# Shaping an antibody against a Thorsellia protein

The target is a YdgH/BhsA/McbA-like domain-containing protein from Thorsellia anophelis, and the binder is an antibody Fv. All structures and binding effects here come from computation, not measurement.

Target sequence: MNFFKIGLVMALTFMFSSVWAAELVEVQNGQRIGSIVESSHNGIEEGLARIAIQADEMGGKSYRITGINDNENGSFNIFAEVYR

Starting design: VH: QVQLVQSGAEVKKPGSSVKVSCKASGGNFSNGPLGWVRQAPGQGLEWVGSVQPFDGSTNYARKFQGRVTITADKSSNIAYMELTSLRFEDTAVYYCAREPYQKSGGSTIYYPNSLAVWGQGTTVTVSS VL: QSALTQPPSASGSPGQSVTISCTGTYNNIGNDNYVSWYQQHAGKVPKLMIFEDNKRPSGVPDRFSGSKSGNTASLTVSGLQAEDEADYYCSSNDYSTNELVFGGGTKLTVL

A model of the two together, with the target as the first chain:
């Protein structure tokens, strides 16, 4: 299942934002400082939440979900790029 | 432990093509870009291009645009670099390589614009 | 000609420190793009020594250090040992071409 909808990206940004939290964006808006691959076994939402936390820990100002790969066994690999 | 194992040496004639393979082991093929770097005899390192295995997107150095094709086959964990219209100056060792990474809990972090894991290299000789 | 300029050679005696420079332009190092450094022994594959200007991969000794200021990055090898004799390359992303670019290399000789 590929997961790149404008509406959902905006909703997740609000759900996971903090005063200093990295912003979820749809396009690269800065220098890439790294990327994250998250293996999620308890649904996509848990994996997306962990990506937001990891992007903050990397010092990112923003991050973009670049892909979601369904492993067809109840787990997902979620791909993100982190920007400053 | 990720390892990159490349195909064997090639001797080619000018005007022909070569296709070098790079097989990733250790189970993270789809997770980050795979780059190609060459080194002519006695010369420095030269970036050729890269591919993102999960969606097939590529970035080629302008010097090779139009002559290089880089692909990835997720089902086999093999990346390929094909260089066409070979010339004598294409004689080089061709390396595949991947970004450094760090595991952090359930996450794997890849750091851009650097190459930590290198294949053993594939010598391509263009000779009449 | 390389997009990043390195001295063609450098040398030092065992136990000394040697610094290798890597000078780029605003389009790469000067645009705050990360710099990496590679060591290559004769006939061997390159090995990443420094990434993100000053970070060491696991297994790289702390006598290798990196720094960056303006358009210039530096690799410092302290406590020089015979095994440090190798070619050293810097690299950075070039914003104008969106390519990874390398310096021409520096041959480090341990006297």
């Amino acid at each position: 299942m590929n997961f790149f909808k404008i509406g959902l990206v905006m909703a997740l940004t609000f759900m996971f934002s903090s005063v200093w939290a990295a912003e979820l964006v749809e396009v690269q808006n800065g220098q890439r400082i790294g990327s994250i691959v998250e293996s999620s076994h308890n649904g996509i939402e848990e994996g997306l939440a962990r990506i937001a936390i990891q992007a903050d820990e990397m010092g990112g100002k923003s991050y973009r979900i670049t892909g979601i790969n369904d492993n067809e066994n109840g787990s997902f690999n979620i791909f993100a790029e982190v920007y400053r | 432990q990720v390892q990159l194992v490349q195909s064997g040496a090639e001797v080619k004639k000018p005007g022909s093509s070569v296709k070098v393979s790079c097989k990733a082991s250790g189970g993270n093929f789809s997770n980050g870009p795979l780059g190609w770097v060459r080194q002519a005899p006695g010369q420095g390192l030269e970036w050729v291009g890269s591919v993102q295995p999960f969606d097939g997107s590529t970035n080629y150095a302008r010097k090779f645009q139009g002559r290089v094709t880089i692909t990835a086959d997720k089902s086999s964990n093999i990346a390929y670099m094909e260089l066409t219209s070979l010339r004598f100056e294409d004689t080089a060792v061709y390396y595949c390589a991947r970004e450094p990474y760090q595991k952090s809990g359930g996450s794997t972090i890849y750091y851009p614009n650097s190459l930590a894991v290198w294949g053993q290299g594939t010598t391509v000789t263009v000779s009449s | 000609q390389s997009a990043l300029t390195q001295p063609p050679s450098a040398s030092g005696s065992p136990g000394q420190s040697v610094t290798i420079s890597c000078t780029g332009t605003y389009n790469n190092i000067g645009n705050d793009n990360y710099v990496s450094w590679y060591q290559q022994h004769a006939g061997k594959v390159p090995k990443l020594m420094i990434f993100e200007d000053n970070k060491r991969p696991s297994g790289v000794p702390d006598r290798f250090s990196g720094s960056k200021s303006g358009n210039t990055a530096s690799l410092t090898v302290s406590g020089l040992q015979a095994e440090d004799e190798a070619d050293y390359y810097c690299s950075s992303n070039d914003y104008s071409t969106n390519e990874l670019v390398f310096g021409g290399g520096t041959k480090l000789t341990v006297l």

Numbering runs sequentially along each chain, without an antibody numbering scheme.

Initially, heavy-chain CDR-H3 lies along a target strand, with T108 and Y110 making backbone hydrogen bonds to target V37 and S35. Heavy-chain I109 rests against Q54 and M58 on the target's helix, while heavy-chain E99 forms a salt bridge with target R32. CDR-H2 reaches target F79, and light-chain CDR-L1 meets target Q31, I33 and R84.

## 1. Heavy-chain S57->R

S57, in CDR-H2, has no lasting target contact. Against the starting design, this mutant is predicted to be about level, so it is set aside. The arginine forms a salt bridge with target E81 but approaches target R64, and attraction and repulsion may cancel.

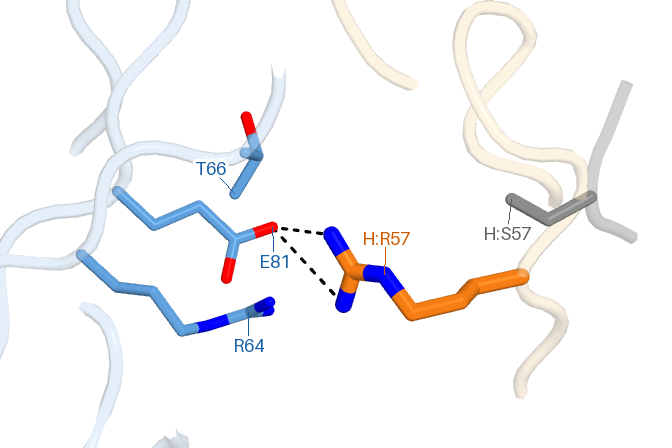
Heavy-chain S57->R near target R64, T66 and E81, with the old side chain gray, the new one orange and target residues blue. Only one of the repeated predictions is pictured each time, with dashes for its possible hydrogen bonds; a bond that most other predictions lack is treated as absent in the text.

## 2. Heavy-chain D55->T and G106->S

D55, in CDR-H2, makes no stable contact, and G106, in CDR-H3, only brushes target V37, E38 and S39. Together, the changes push predicted binding upward, and both are kept. T55 grazes target T66, while S106 hydrogen-bonds to target E38 and R50 and pairs backbones with S39. The serine's small hydroxyl-bearing side chain is a plausible contributor, though neither change is tested alone.

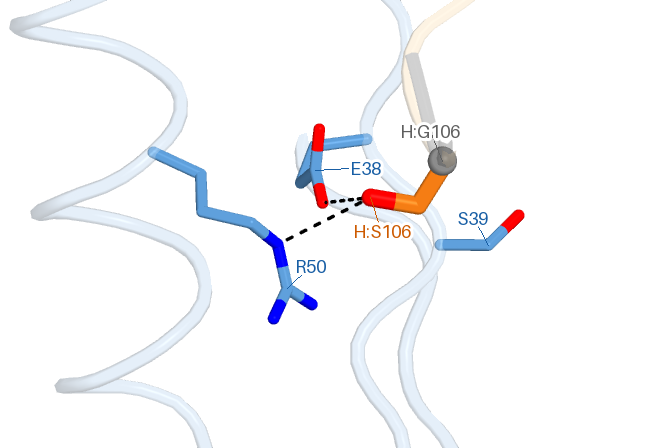
Heavy-chain G106->S with target E38, S39 and R50.

## 3. Heavy-chain S106->N and Y110->L

S106 holds those new bonds, and Y110 pairs with target S35 while leaning on V37. If these changes go ahead, the best design so far is expected to remain the better binder, so they are dropped. Both backbone bonds survive, but N106 loses target E38 and R50, and L110 shifts its packing to S35. Heavy-chain S104 also loses its bond to target Q54. Either change could be responsible.

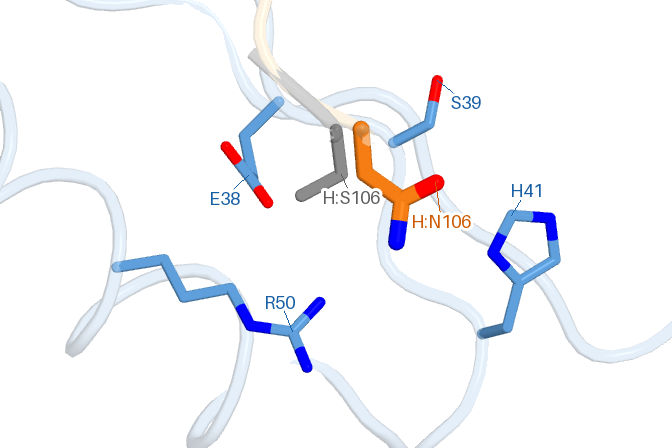
Heavy-chain S106->N with target E38, S39, H41 and R50.

## 4. Heavy-chain F54->G

F54, in CDR-H2, lies against target G67, N69 and F79. When this change is applied, modelled binding strengthens, and the glycine stays. Its backbone hydrogen-bonds to target N69, while heavy-chain Q52 and T55 now pack against F79. Removing the ring probably lets the loop settle closer.

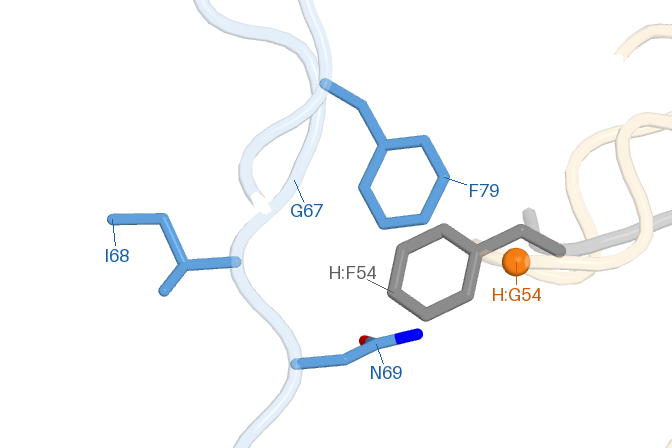
Heavy-chain F54->G with target G67, I68, N69 and F79.

## 5. Heavy-chain G54->R and I109->L

G54 bonds to target N69, and I109 sits against the target's helix at Q54 and M58. This mutant is predicted to bind far more weakly than the best design so far and is discarded. No reliable bound structure emerges, so contacts cannot explain the loss or assign it to either change.

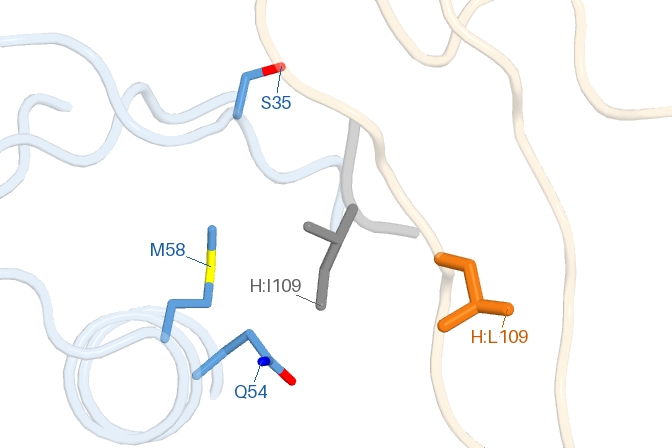
Heavy-chain I109->L, laid onto the earlier design's pose, with target S35, Q54 and M58.

## 6. Light-chain D32->T and N98->D

D32, in CDR-L1, makes backbone hydrogen bonds with target Q31 and R84 and a salt bridge with R84. N98, in CDR-L3, has no consistent partner. The pair is computed to be roughly affinity-neutral and is not adopted. T32 bonds to target Q31 but gives up R84, and D98 finds no lasting contact.

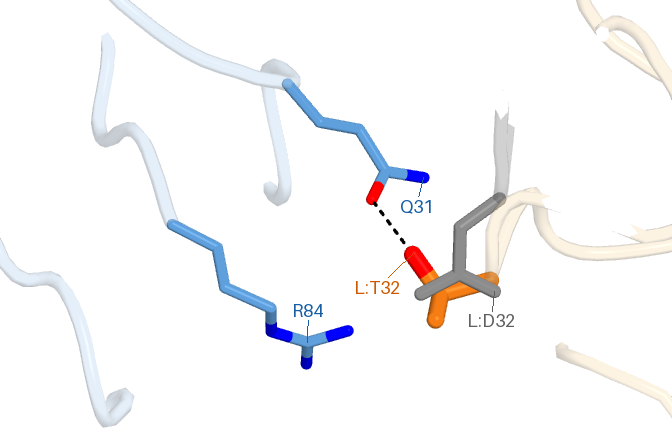
Light-chain D32->T with target Q31 and R84.

## 7. Light-chain N98->D

Now the uncontacted N98 changes alone. This mutant outperforms the best design so far in prediction and replaces it. D98 only grazes target R32, so contacts explain little, although an acid near arginine could help. The comparison suggests that D32->T offset this gain in the previous mutant.

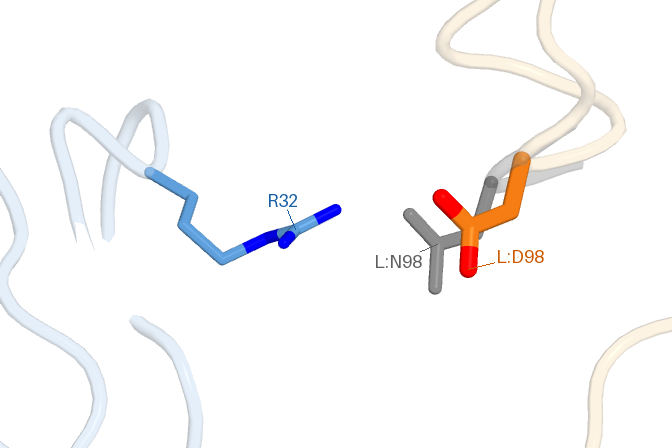
Light-chain N98->D with target R32.

## 8. Heavy-chain Q52->I

Q52, in CDR-H2, packs against target F79. The change pushes predicted binding sharply downward and is rejected. Isoleucine hardly reaches F79. Although more hydrophobic, its branched side chain may fit less well than the longer, flexible glutamine.

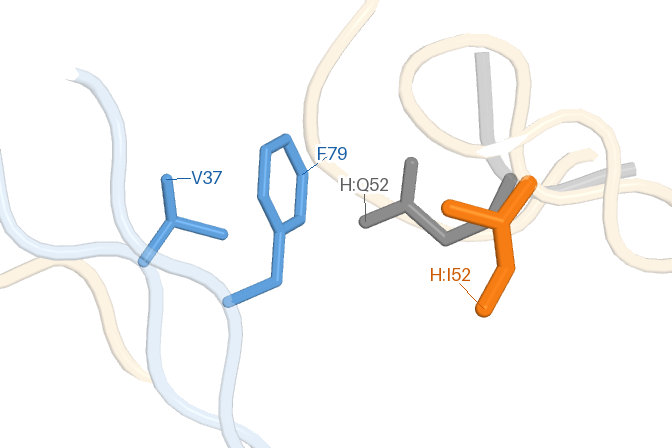
Heavy-chain Q52->I with target V37 and F79.

## 9. Heavy-chain Q52->R

The same glutamine beside target F79 now becomes arginine. With this change, the best design so far is expected to be much the better binder, so Q52 stays. R52 brings positive charge near target R32, and heavy-chain P112 loses its packing against that residue. Repulsion is plausible, but the uncharged isoleucine also fares badly, suggesting that glutamine's particular fit matters.

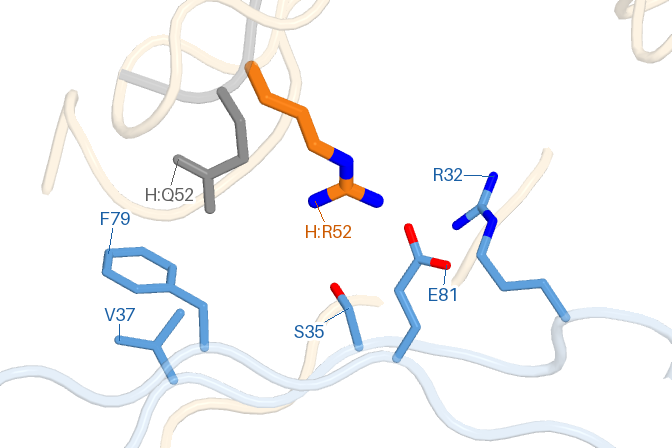
Heavy-chain Q52->R with target R32, S35, V37, F79 and E81.

## 10. Heavy-chain P112->G and light-chain N93->S

P112, in CDR-H3, rests on target R32, I33 and G34, while N93, in CDR-L3, has no regular contact. With both applied, binding should strengthen according to the prediction, and both are carried forward. G112 pairs backbones with target I33, and S93 brushes target Q31. Heavy-chain N113 gains a bond to the target R32 backbone, though light-chain D32 loses its salt bridge. Glycine has the backbone NH that proline lacks, which may extend the strand pairing, but its effect is not isolated.

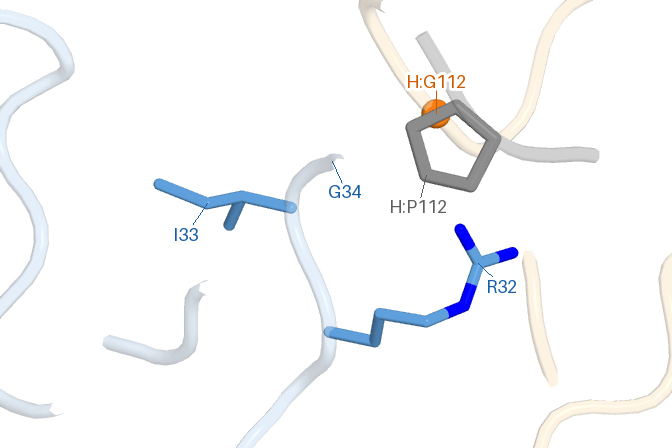
Heavy-chain P112->G with target R32, I33 and G34.

## 11. Light-chain D98->L

By now, D98 hydrogen-bonds to Q28 in a target loop. The mutant's predicted binding is on par with the best design so far, and D98 remains. Leucine only skims Q28, so neither that bond nor the negative charge appears essential in this design.

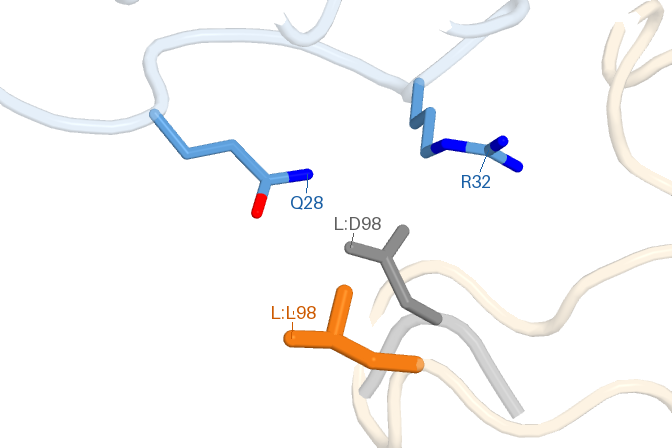
Light-chain D98->L with target Q28 and R32.

## 12. Heavy-chain Y110->L

Y110 pairs backbones with target S35 and covers V37. On its own, this change is computed to be affinity-reducing, and it is dropped. Leucine keeps the backbone bond but again packs on S35 instead of V37. Heavy-chain N31, S104 and S107 each lose a contact, suggesting that the aromatic ring helps seat the wider interface.

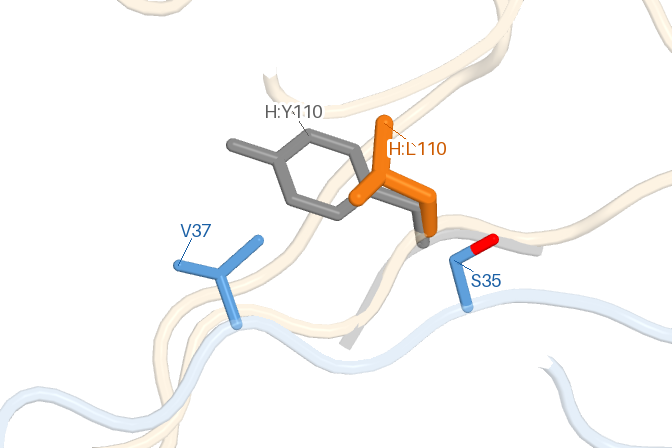
Heavy-chain Y110->L with target S35 and V37.

## 13. Heavy-chain G54->K and light-chain D98->N

G54 bonds to target N69, and D98 to target Q28. In prediction, this mutant roughly matches the best design so far, which stays in place. Both bonds vanish, and K54 lightly touches target T66, G67 and F79. Heavy-chain N31 and T55 leave F79, but new packing by heavy-chain I109 and Y110 may compensate. A long, positive side chain can apparently be accommodated at heavy-chain position 54.

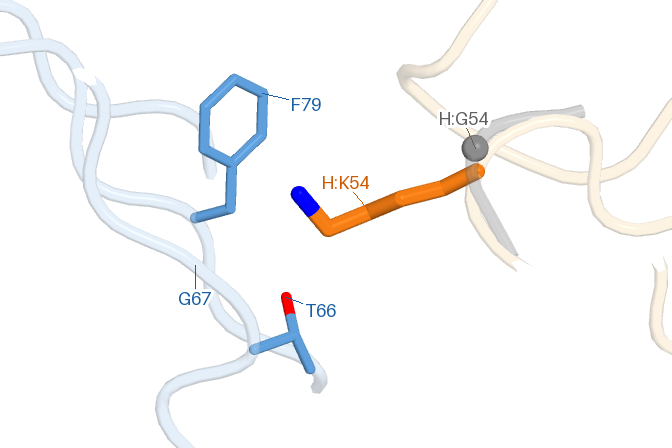
Heavy-chain G54->K, with the old binder laid onto the new pose, beside target T66, G67 and F79.

## 14. Heavy-chain N31->F and S107->K

N31, in CDR-H1, contacts target V37 and F79. S107, in CDR-H3, bonds to target E38 and packs against Q54. These changes drive predicted binding steeply down, and neither is kept. F31 adds target N77, while K107 trades the serine's contacts for a backbone bond with target S39. Heavy-chain S106 loses target R50, and heavy-chain Y110 loses V37. Either larger side chain might displace CDR-H3.

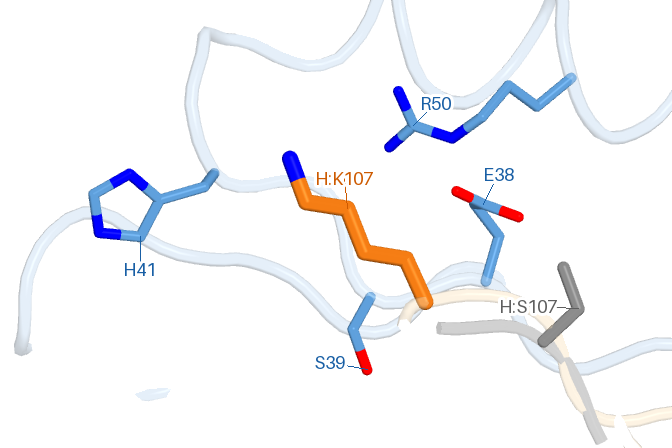
Heavy-chain S107->K, with the old binder laid onto the new pose, beside target E38, S39, H41 and R50.

## 15. Heavy-chain S107->Y and light-chain D32->E

S107 contacts target E38 and Q54, and D32 has a backbone bond with target R84. If both change, the best design so far is predicted to bind better, so it is retained. E32 preserves its bond. Y107 packs against both of serine's partners and bonds to Q54, but the hydrogen bonds to E38 disappear, as does heavy-chain S104's bond to Q54. Bulk may disrupt this polar network, though the pairing leaves the cause uncertain.

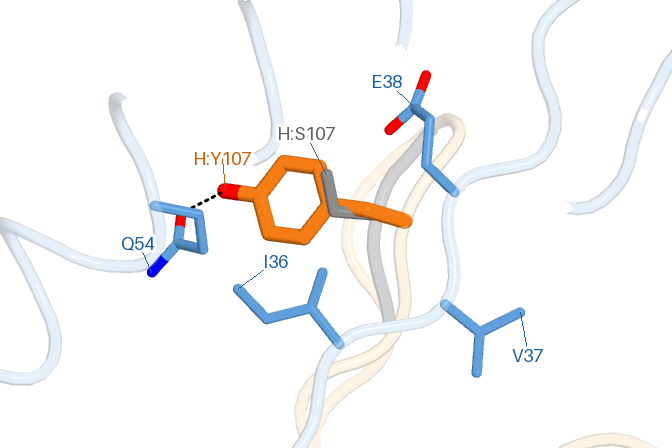
Heavy-chain S107->Y with target I36, V37, E38 and Q54.

## 16. Heavy-chain T55->M and N113->E

T55 rests against target F79, and N113, in CDR-H3, bonds to the target R32 backbone. When both are changed, modelled binding weakens, and the mutant is dropped. M55 adds packing on target G67, but E113 merely brushes target Q31 and R32. Light-chain D32 regains its salt bridge, while light-chain D98 loses target Q28. Glutamate lacks asparagine's side-chain hydrogen-bond donor, a possible cause that is not tested separately.

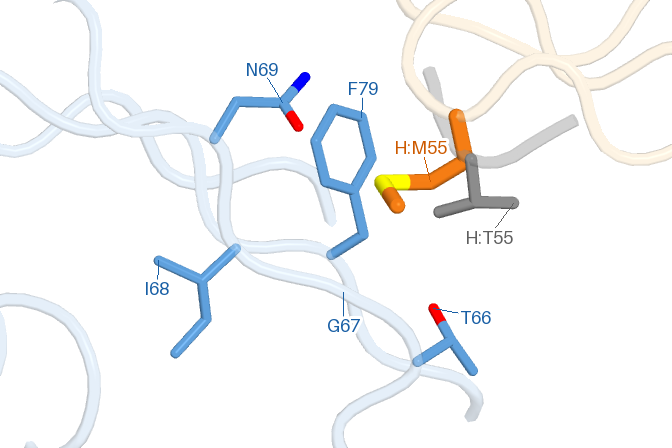
Heavy-chain T55->M with target T66, G67, I68, N69 and F79.

## The resulting design

The overall best is mutant 10, which carries heavy-chain F54->G, D55->T, G106->S and P112->G, plus light-chain N93->S and N98->D. It is predicted to bind far better than the start, with a confidently modelled interface.

Final design: VH: QVQLVQSGAEVKKPGSSVKVSCKASGGNFSNGPLGWVRQAPGQGLEWVGSVQPGTGSTNYARKFQGRVTITADKSSNIAYMELTSLRFEDTAVYYCAREPYQKSGSSTIYYGNSLAVWGQGTTVTVSS VL: QSALTQPPSASGSPGQSVTISCTGTYNNIGNDNYVSWYQQHAGKVPKLMIFEDNKRPSGVPDRFSGSKSGNTASLTVSGLQAEDEADYYCSSSDYSTDELVFGGGTKLTVL

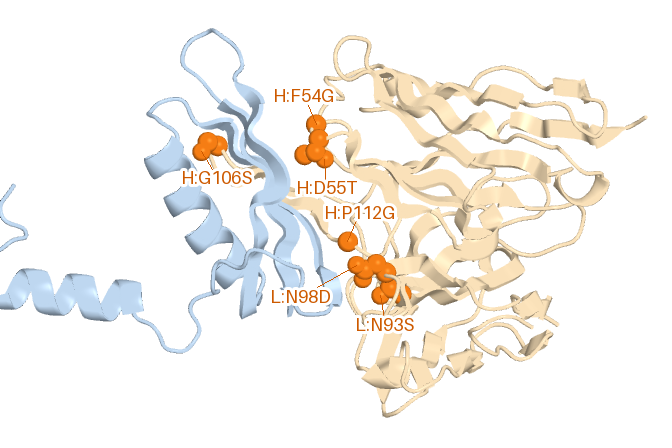
The whole final complex, with the target pale blue, the binder pale orange and side chains that differ from the start as orange spheres.

## What this target wants

The predictions favor a CDR-H3 that pairs backbones with target I33, S35, V37 and S39, using heavy-chain G112, Y110, T108 and S106. The best design places small hydroxyl side chains at heavy-chain 104, 106 and 107, facing target E38, R50 and Q54. It keeps hydrophobic heavy-chain I109 against the helix, with heavy-chain E99 and N113 engaging target R32.

Single changes give the clearest evidence, favoring tyrosine over leucine at heavy-chain 110, glutamine at heavy-chain 52 beside target F79, and glycine over phenylalanine at heavy-chain 54. On the light chain, CDR-L1 holds target Q31 and R84, while position 98 gains from aspartate but later tolerates leucine.

The predictions argue against isoleucine or arginine at heavy-chain 52. More tentatively, because those changes come in pairs, they discourage larger side chains at heavy-chain 106 and 107 and replacement of heavy-chain I109 or N113.